# Mutating a minibinder against an AIG2-like protein

Target, an AIG2-like family protein from Peptoniphilus (possibly a single domain of it): MKKYIAYGSNINVEWMKETCPGSELLGSGYILNAKLLFRGKGYLNLVLGPGYGKVPVSIWNISEENERALDNYEEYPSYYVKKNILVLGDKGIEEGMVYVMTDEFKDIKKAPEDFYVKRVLDGFEQMSYDKKPVEDALEEICK

Starting design, a 92-residue minibinder: QKFLTDEEIEKIMNDPELSEALRKAFEEYKDDIDELVEAVKKVLKKKKLSEEQLKGLVEEVKKVLKKALKNDIEIDQVIIAIKALVEIYMKA

In silico complex, binder last:
């Protein structure tokens, strides 16, 4: 089992459990010095930088089978790659794996489809997360 | 709860002096966890924490540093995590 950090559609519990049967939601947290952007094929990317804000995240416990399923849905390693990151959680600082876009896709601007935005925001609502990081990403891409 | 308010997060993101001190400690001692922990502890003593606060903080900082070295965590993430722990322990 390993910790997987979700900042986008996989915050949506019903969606995440469909992709990763047997996964366990461990808790919530923030990635600091971070923001969300819509890039690549119109999906969220996590971007780190000093002075950025905080991004709410869900912390999942996943099996190797779950990770293989996530790799398939994230199109690892051509669309997203894996990084280890620190999360400010309820029990202090935790470490987990996050998917971030490759260099090929991270700078391509494309607005998201409505179904994806709904899936993400439903997840944020379910978890009572502040939607501002997603709303700011929408404002940025739709200028 | 260990969550920080938006104001507290802004405070830690806008403290470049602490960030620079931590960066120097990490860059100089990254290959020796025991020396790194001592260097970071020396930096954190300047924060005028109580002995109880400092003891708890150093315990958590040791855990963060071990995770970071094992998992190749970016130094900026380590620095902001330590600064978050400082703020948490100062309000406790």
């Amino acid at each position: 089992m390993k910790k997987y950090i979700a900042y986008g559609s996989n915050i949506n519990v019903e969606w995440m459990k469909e992709t990763c049967p047997g996964s366990e939601l461990l808790g919530s947290g923030y990635i600091l010095n971070a923001k969300l952007l819509f890039r690549g094929k119109g999906y969220l990317n996590l971007v780190l930088g000093p002075g950025y804000g905080k991004v709410p995240v869900s912390i999942w416990n996943i099996s190797e089978e779950n990770e293989r399923a996530l790799d398939n849905y994230e199109e690892y390693p051509s669309y997203y790659v894996k990084k280890n990151i620190l999360v400010l959680g309820d029990k202090g600082i935790e470490e987990g794996m996050v998917y971030v876009m490759t260099d090929e896709f991270k700078d391509i601007k494309k607005a998201p489809e409505d179904f994806y935005v709904k899936r993400v925001l439903d997840g944020f609502e379910q978890m009572s997360y502040d939607k501002k990081p997603v709303e700011d990403a929408l404002e940025e891409i739709c200028k | 709860q260990k969550f920080l308010t938006d104001e507290e997060i802004e405070k830690i993101m806008n403290d470049p002096e602490l960030s620079e001190a931590l960066r120097k400690a990490f860059e100089e001692y990254k290959d020796d966890i025991d020396e790194l922990v001592e260097a970071v502890k020396k930096v954190l003593k300047k924060k005028k924490l109580s002995e109880e606060q400092l003891k708890g903080l150093v315990e958590e900082v040791k855990k963060v540093l071990k995770k970071a070295l094992k998992n190749d965590i970016e130094i900026d993430q380590v620095i902001i995590a330590i600064k978050a722990l400082v703020e948490i322990y100062m309000k406790a």

The site was a patch of strands and loops on the target. Its greasy side chains included Leu32, Leu48, Ile85, Leu86, Leu88 and Ile93, accompanied by polar Asn33 and Asn84 and charged Lys54, Asp90 and Glu95. The binder met it with its N-terminal loop, helices 1, 4 and 5, and the loop joining those last two helices. A script picked each round's mutations and applied them to the best design so far. All structures here came from models, and all effects on binding were predicted from them, never measured.

Round 1. The likely effect of Lys2Asn, Glu74Phe and Ala84Arg was much weaker binding. The binder's Lys2 and Glu74, both in loops, had only grazed the target, and Ala84 in helix 5 had lightly touched the target's Leu32 and Leu88. The mutant could not be placed reliably. A long, charged arginine may fit poorly beside those leucines, but the three effects could not be separated.

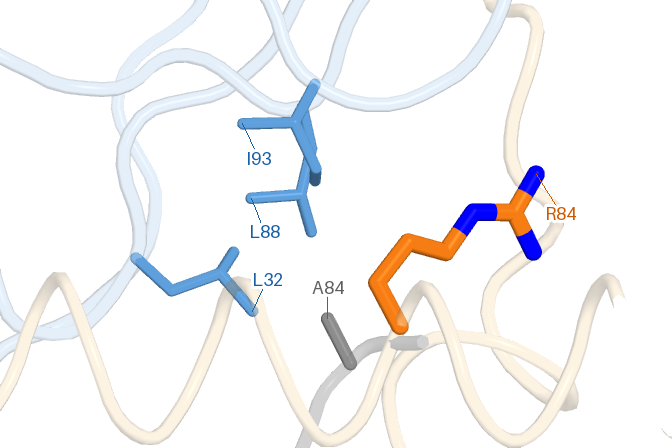
The binder's Ala84Arg near target Leu32, Leu88 and Ile93, with the old side chain gray, the new one orange and target residues blue. These views use one predicted model apiece and draw its polar contacts as dashes; the text counts only contacts that most of the models share.

Round 2. For Phe3Trp, Ile73Gly and Ile88Val, the prediction was that binding went down. Where Phe3 had rested on the target's Asp90, tryptophan reached along Gly89 to Ile93 and made backbone hydrogen bonds. Glycine, however, gave up Ile73's hold on the target's Asn84, Ile85 and Leu86, and Val88 lost a faint touch on Leu88. The salt bridge to target Lys54 also passed from the binder's Asp6 to Glu10. The gains at the N-terminus apparently did not cover the losses.

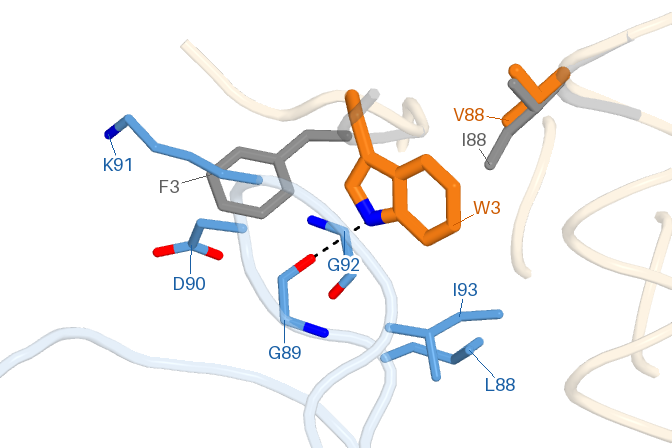
Phe3Trp and Ile88Val with target residues Leu88 through Ile93, the old binder laid onto the new pose.

Round 3. With Ile80Val applied, the modelled grip on the target stayed about the same. In helix 5, Ile80 had lain against the target's Leu32 and Asn33, and the shorter valine kept only Leu32. The binder's Lys67 also lost its hydrogen bond to the backbone of target Ile93. Neither loss seemed costly, and isoleucine stayed.

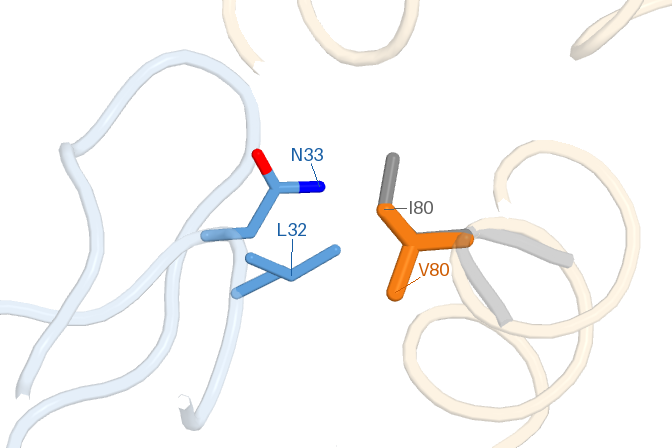
Ile80Val beside the target's Leu32 and Asn33.

Round 4. After Ile73Leu, the predicted affinity was lower. Leucine at this loop position still met the target's Asn84 and Leu86, but not Ile85. Nearby, the binder's Asn71 traded its backbone hydrogen bond to Asn84 for a bond to Glu95, and Lys67 lost its bond to Ile93. Farther off, binder Lys2 came close to the like-charged target Lys54. Leucine is the same size as isoleucine but branches farther from the backbone, so shape may have mattered.

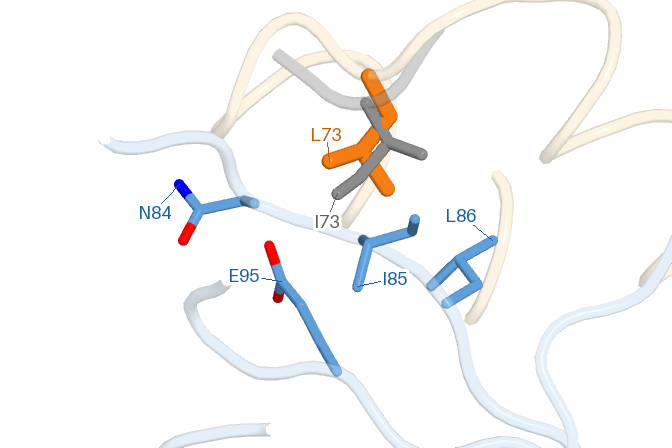
Ile73Leu with the target's Asn84, Ile85, Leu86 and Glu95.

Round 5. Ile73Val, placed in the best design so far, left computed binding about where it was. Like leucine, valine kept the target's Asn84 and Leu86 while losing Ile85, and the Lys67 hydrogen bond went again, so those losses alone could not explain round 4. Valine shares isoleucine's branch next to the backbone, which may suit this loop. Ile73 was retained.

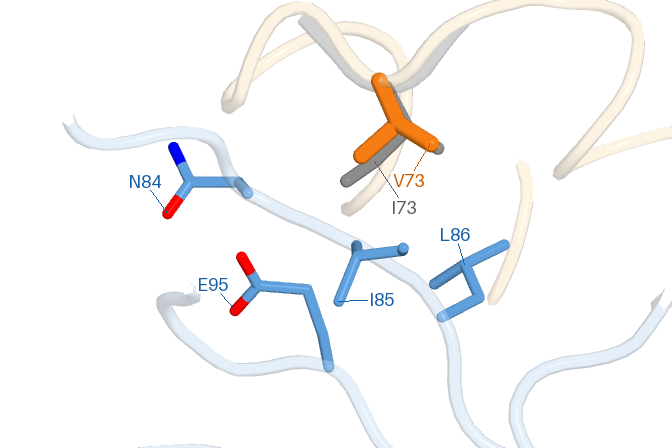
Ile73Val with the target's Asn84, Ile85, Leu86 and Glu95.

Round 6. The expected effect of Asp6Trp was weaker binding. Asp6, in helix 1, had formed a salt bridge with the target's Lys54. Tryptophan could lean on that lysine but could not pair with its charge, and the binder's Met13 slipped off target Gly53 as well. This suggested that a negative charge was worth more here than a large ring.

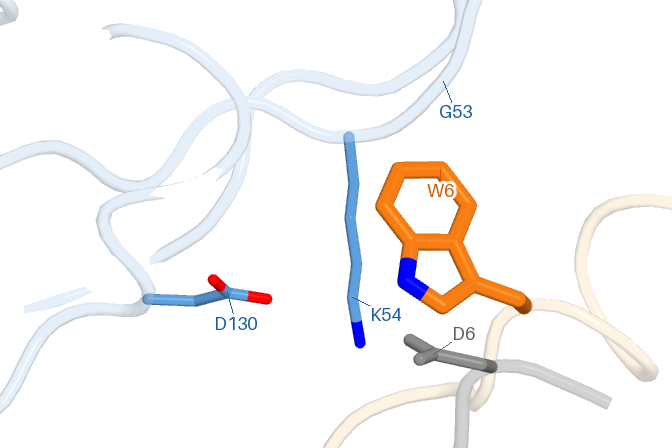
Asp6Trp with the target's Gly53, Lys54 and Asp130.

Round 7. The call for Glu74Asp was that predicted binding stayed flat. The loop residue Glu74 had only brushed the target's Leu48 and Lys83, and the shorter aspartate made no lasting contact. There was probably little to lose, and glutamate stayed.

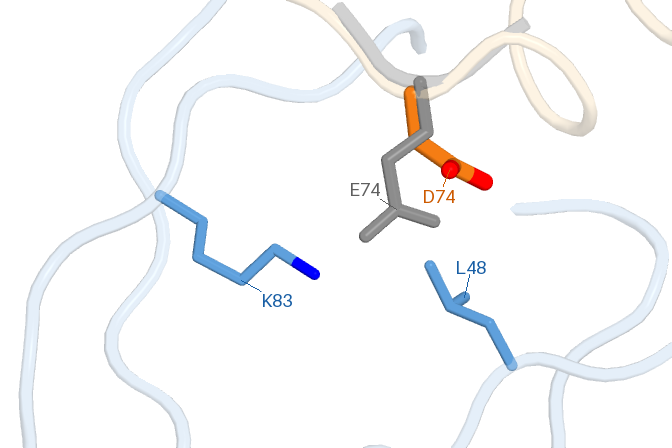
Glu74Asp near the target's Leu48 and Lys83.

Round 8. When Leu4Val, Lys67His and Leu85Phe were applied, the hold on the target was expected to weaken. Val4 still touched the target's Leu88, and Phe85 still met Ile93. In helix 4, His67 hydrogen-bonded to Glu95, whereas lysine had bonded to the Ile93 backbone. Elsewhere the binder's Phe3 and Met13 gained contacts, but Asp6 and Ile9 both left target Lys54 and Val64 left Ile93. Those indirect losses may have been the cost, though no one mutation could be blamed.

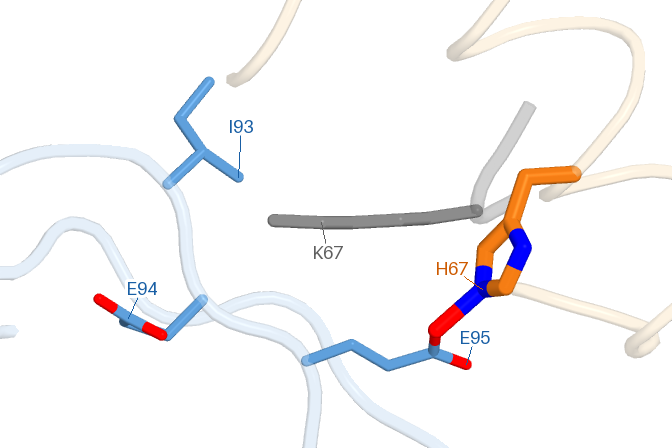
Lys67His with the target's Ile93, Glu94 and Glu95.

Round 9. After Asp6Lys, Ile9Val and Glu74Lys, the computed affinity was far lower. Lys6 put a positive charge where the target's Lys54 had had a negative partner, and the salt bridge vanished. Val9 only skimmed Lys54, which isoleucine had pressed against, and Lys74 found no stable partner. The binder's Gln77 also lost its hydrogen bond to the backbone of target Leu32. The charge reversal at position 6 was a plausible culprit, but it was not tested alone.

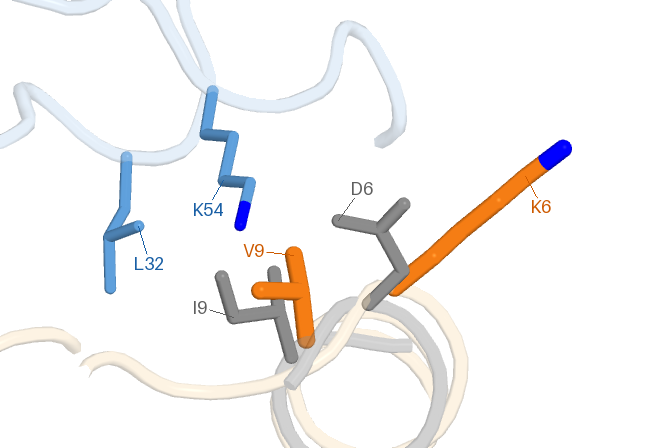
Ile9Val and Asp6Lys near the target's Leu32 and Lys54.

Round 10. Together, Ile73Thr, Ala81Glu and Leu85Ile shifted predicted binding sharply for the worse. The model found no dependable arrangement, leaving no new contacts to read. Ala81 and Leu85 in helix 5 had both sat against the target's Ile93, where a glutamate could mean burying a charge. Threonine kept the branching at position 73 but brought a hydroxyl toward target Leu86. Either might have hurt.

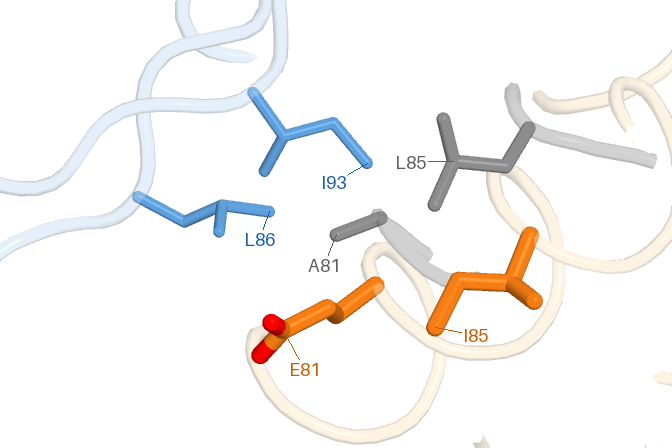
Ala81Glu and Leu85Ile near the target's Leu86 and Ile93.

Round 11. The likely result of Asp6Glu, Ile80Met and Leu85Lys was binding neither stronger nor weaker. Glu6 kept the salt bridge to the target's Lys54 and added a hydrogen bond to Tyr30. Met80 covered Leu32 and Asn33 as isoleucine had, and Lys85 still lay on Ile93, presumably through its hydrocarbon stem. Other contacts came and went, including a new salt bridge from binder Glu10 to Lys54 and the loss of Ile9's contact there. None of the three mutations was kept.

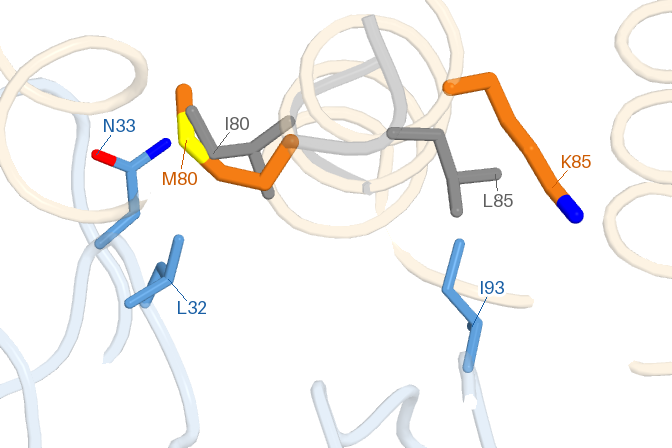
Ile80Met and Leu85Lys with the target's Leu32, Asn33 and Ile93.

Round 12. For Leu4Ile, Gln77Pro and Leu85Pro, the forecast was that binding fell steeply. No trustworthy complex emerged. Leu4 had touched the target's Leu88, Gln77 had bonded to the Leu32 backbone, and Leu85 had met Ile93. Both prolines landed in helix 5, and because proline lacks the backbone NH that helices use for hydrogen bonding, they may have distorted this part of the binding face.

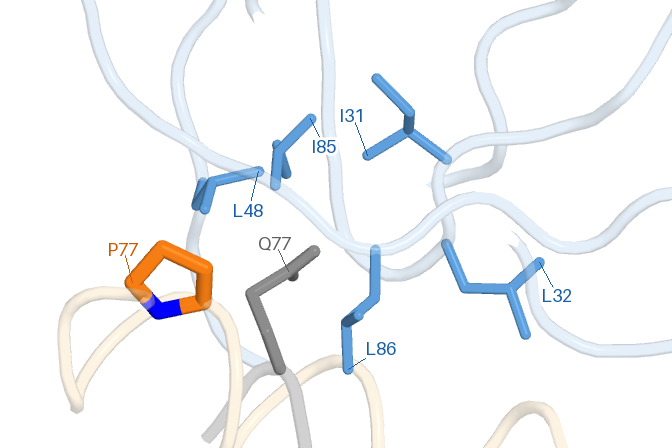
Gln77Pro with the target's Ile31, Leu32, Leu48, Ile85 and Leu86.

Round 13. With Gln77Asn applied, the interaction was predicted to strengthen. Glutamine had hydrogen-bonded to the backbone of the target's Leu32 and touched Leu48 and Ile85. Asparagine, one carbon shorter, bonded to the backbone of Leu86 instead and nestled against that residue. The binder's Asn71 and Ile73 both picked up target Glu95, while Lys67's bond to Ile93 and Asn71's backbone bond to Asn84 disappeared. The shorter amide seemed to seat this region better along the target's strand. This became the best design so far.

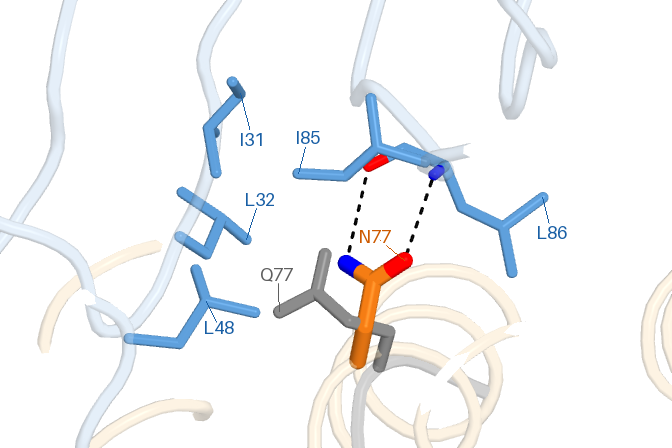
Gln77Asn with the target's Ile31, Leu32, Leu48, Ile85 and Leu86.

Round 14. After Phe3Pro, the modelled affinity was about the same. In the Asn77 design, Phe3 in the N-terminal loop only grazed the target's Asp90, and proline made no persistent contact. The ring apparently contributed little in this pose, but with nothing gained, Phe3 remained.

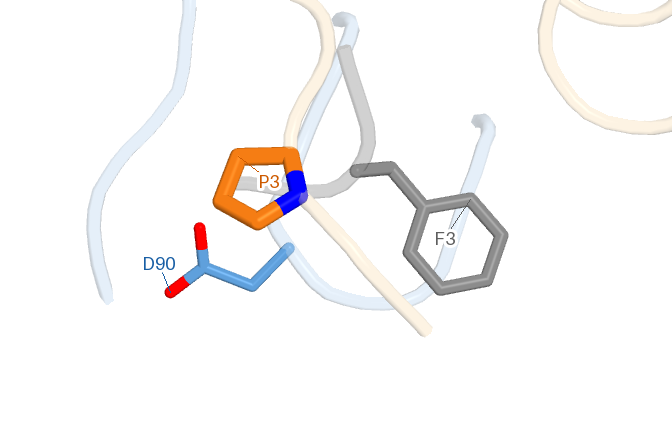
Phe3Pro near the target's Asp90.

Round 15. Met13Leu, Ala81Ser and Ile88Phe, added to the best design so far, shifted predicted binding favorably. Leu13 in helix 1 met the target's Asn33 and Gly53, just as methionine had. Ser81 sat on Leu86 and Ile93 like the alanine before it, while Phe88 lost isoleucine's light touches on Leu88 and Gly92. The gains were at the binder's Phe3, which now lay on target Leu88 and made a backbone-to-backbone hydrogen bond with Asp90. The mutated residues' own contacts did not explain the improvement, and all three were carried forward together.

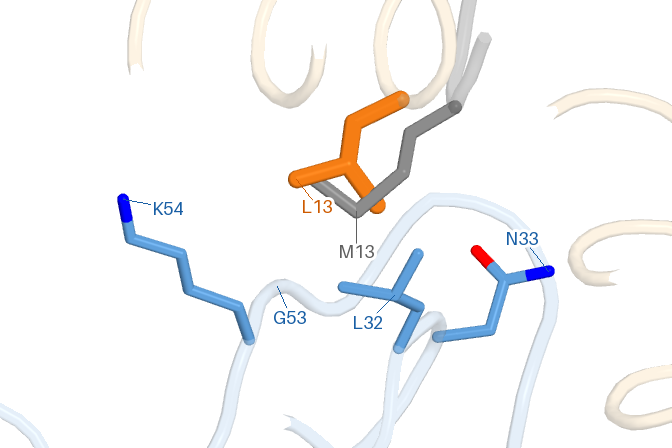
Met13Leu with the target's Leu32, Asn33, Gly53 and Lys54.

Round 16. The expected effect of Asp6Glu, this time alone, was little change in binding. Glutamate again kept the salt bridge to the target's Lys54 and hydrogen-bonded to Tyr30. Salt bridges also appeared from binder Lys2 to Asp90 and from Glu10 to Lys54. These extra polar contacts brought no clear benefit, perhaps because water competes well for them, so Asp6 stayed.

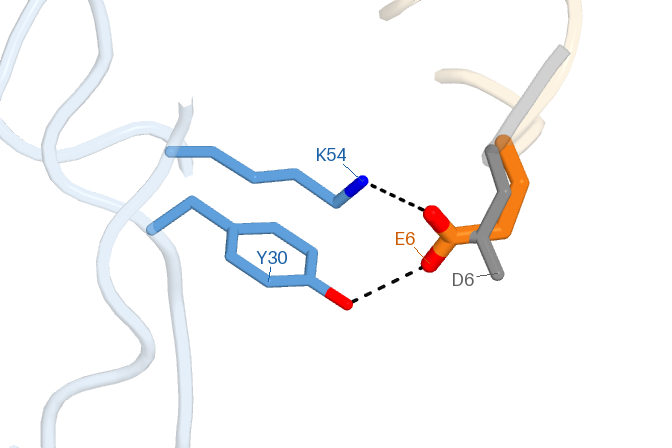
Asp6Glu with the target's Tyr30 and Lys54.

Round 17. The call for Lys2Thr, Ile9Phe and Ile73Trp was that predicted binding dropped a long way. The mutant's position on the target was too uncertain to interpret. Lys2 had been peripheral, but Ile9 had by now settled against the target's Tyr30 and Leu88, and Ile73 against Asn84, Leu86 and Glu95. Large rings may have overfilled one or both spots.

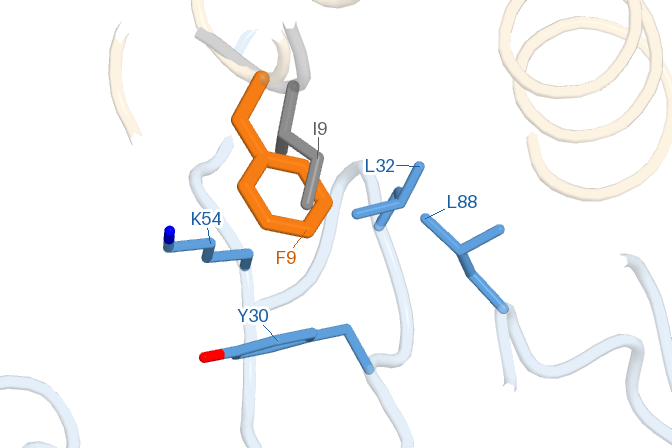
Ile9Phe with the target's Tyr30, Leu32, Lys54 and Leu88.

Round 18. With Glu10Asp applied, computed binding persisted essentially unchanged. Glu10 in helix 1 had no regular partner in this design, and aspartate only just reached the target's Lys54. The swap preserved the charge at a marginal position and was not kept.

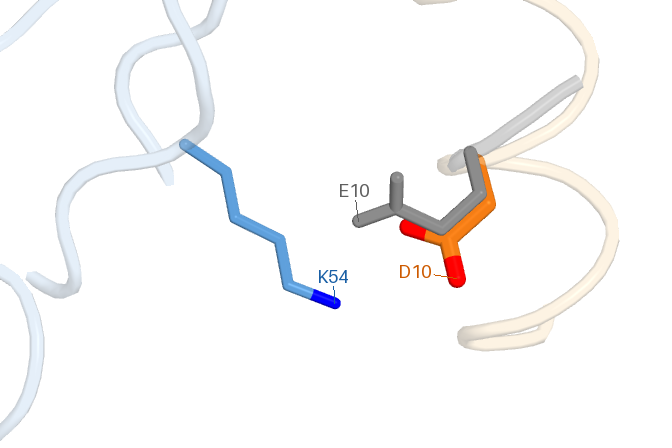
Glu10Asp near the target's Lys54.

The best design overall came from round 15 and carried Met13Leu, Gln77Asn, Ala81Ser and Ile88Phe. Its interface was modelled with confidence, and it was predicted to bind far better than the starting design.

Final design: QKFLTDEEIEKILNDPELSEALRKAFEEYKDDIDELVEAVKKVLKKKKLSEEQLKGLVEEVKKVLKKALKNDIEIDNVIISIKALVEFYMKA

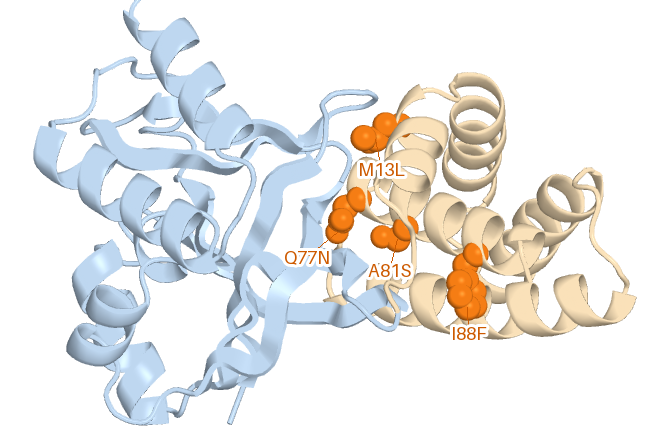
The whole final complex, with the target pale blue, the binder pale orange and the side chains that differ from the start as orange spheres.

So what did this target want? Around its Leu86, the predictions favored a short amide at binder position 77 to reach the backbone, the only improvement traced to a single mutation. Beside it, they favored a greasy side chain branched next to the backbone at 73, where isoleucine or valine did better than leucine. At position 6, they favored either acidic residue to pair with the target's Lys54.

The rest of the modelled interface was largely a matter of close fit. The binder's Phe3, Leu4 and Ile9 gathered around target Leu88, Leu13 and Ile80 met the Leu32 and Asn33 region, a small residue at 81 and Leu85 covered Ile93, and Lys67 and Asn71 met Glu95. Position 80 accepted a smaller greasy side chain, and swaps between acids at 10 and 74 made little difference.

The predictions argued against leucine at 73 and tryptophan at 6. Less certainly, since these came only in combinations, they argued against lysine at 6, prolines in helix 5, charges at 81 or 84, large rings at 9 or 73, and glycine or threonine at 73.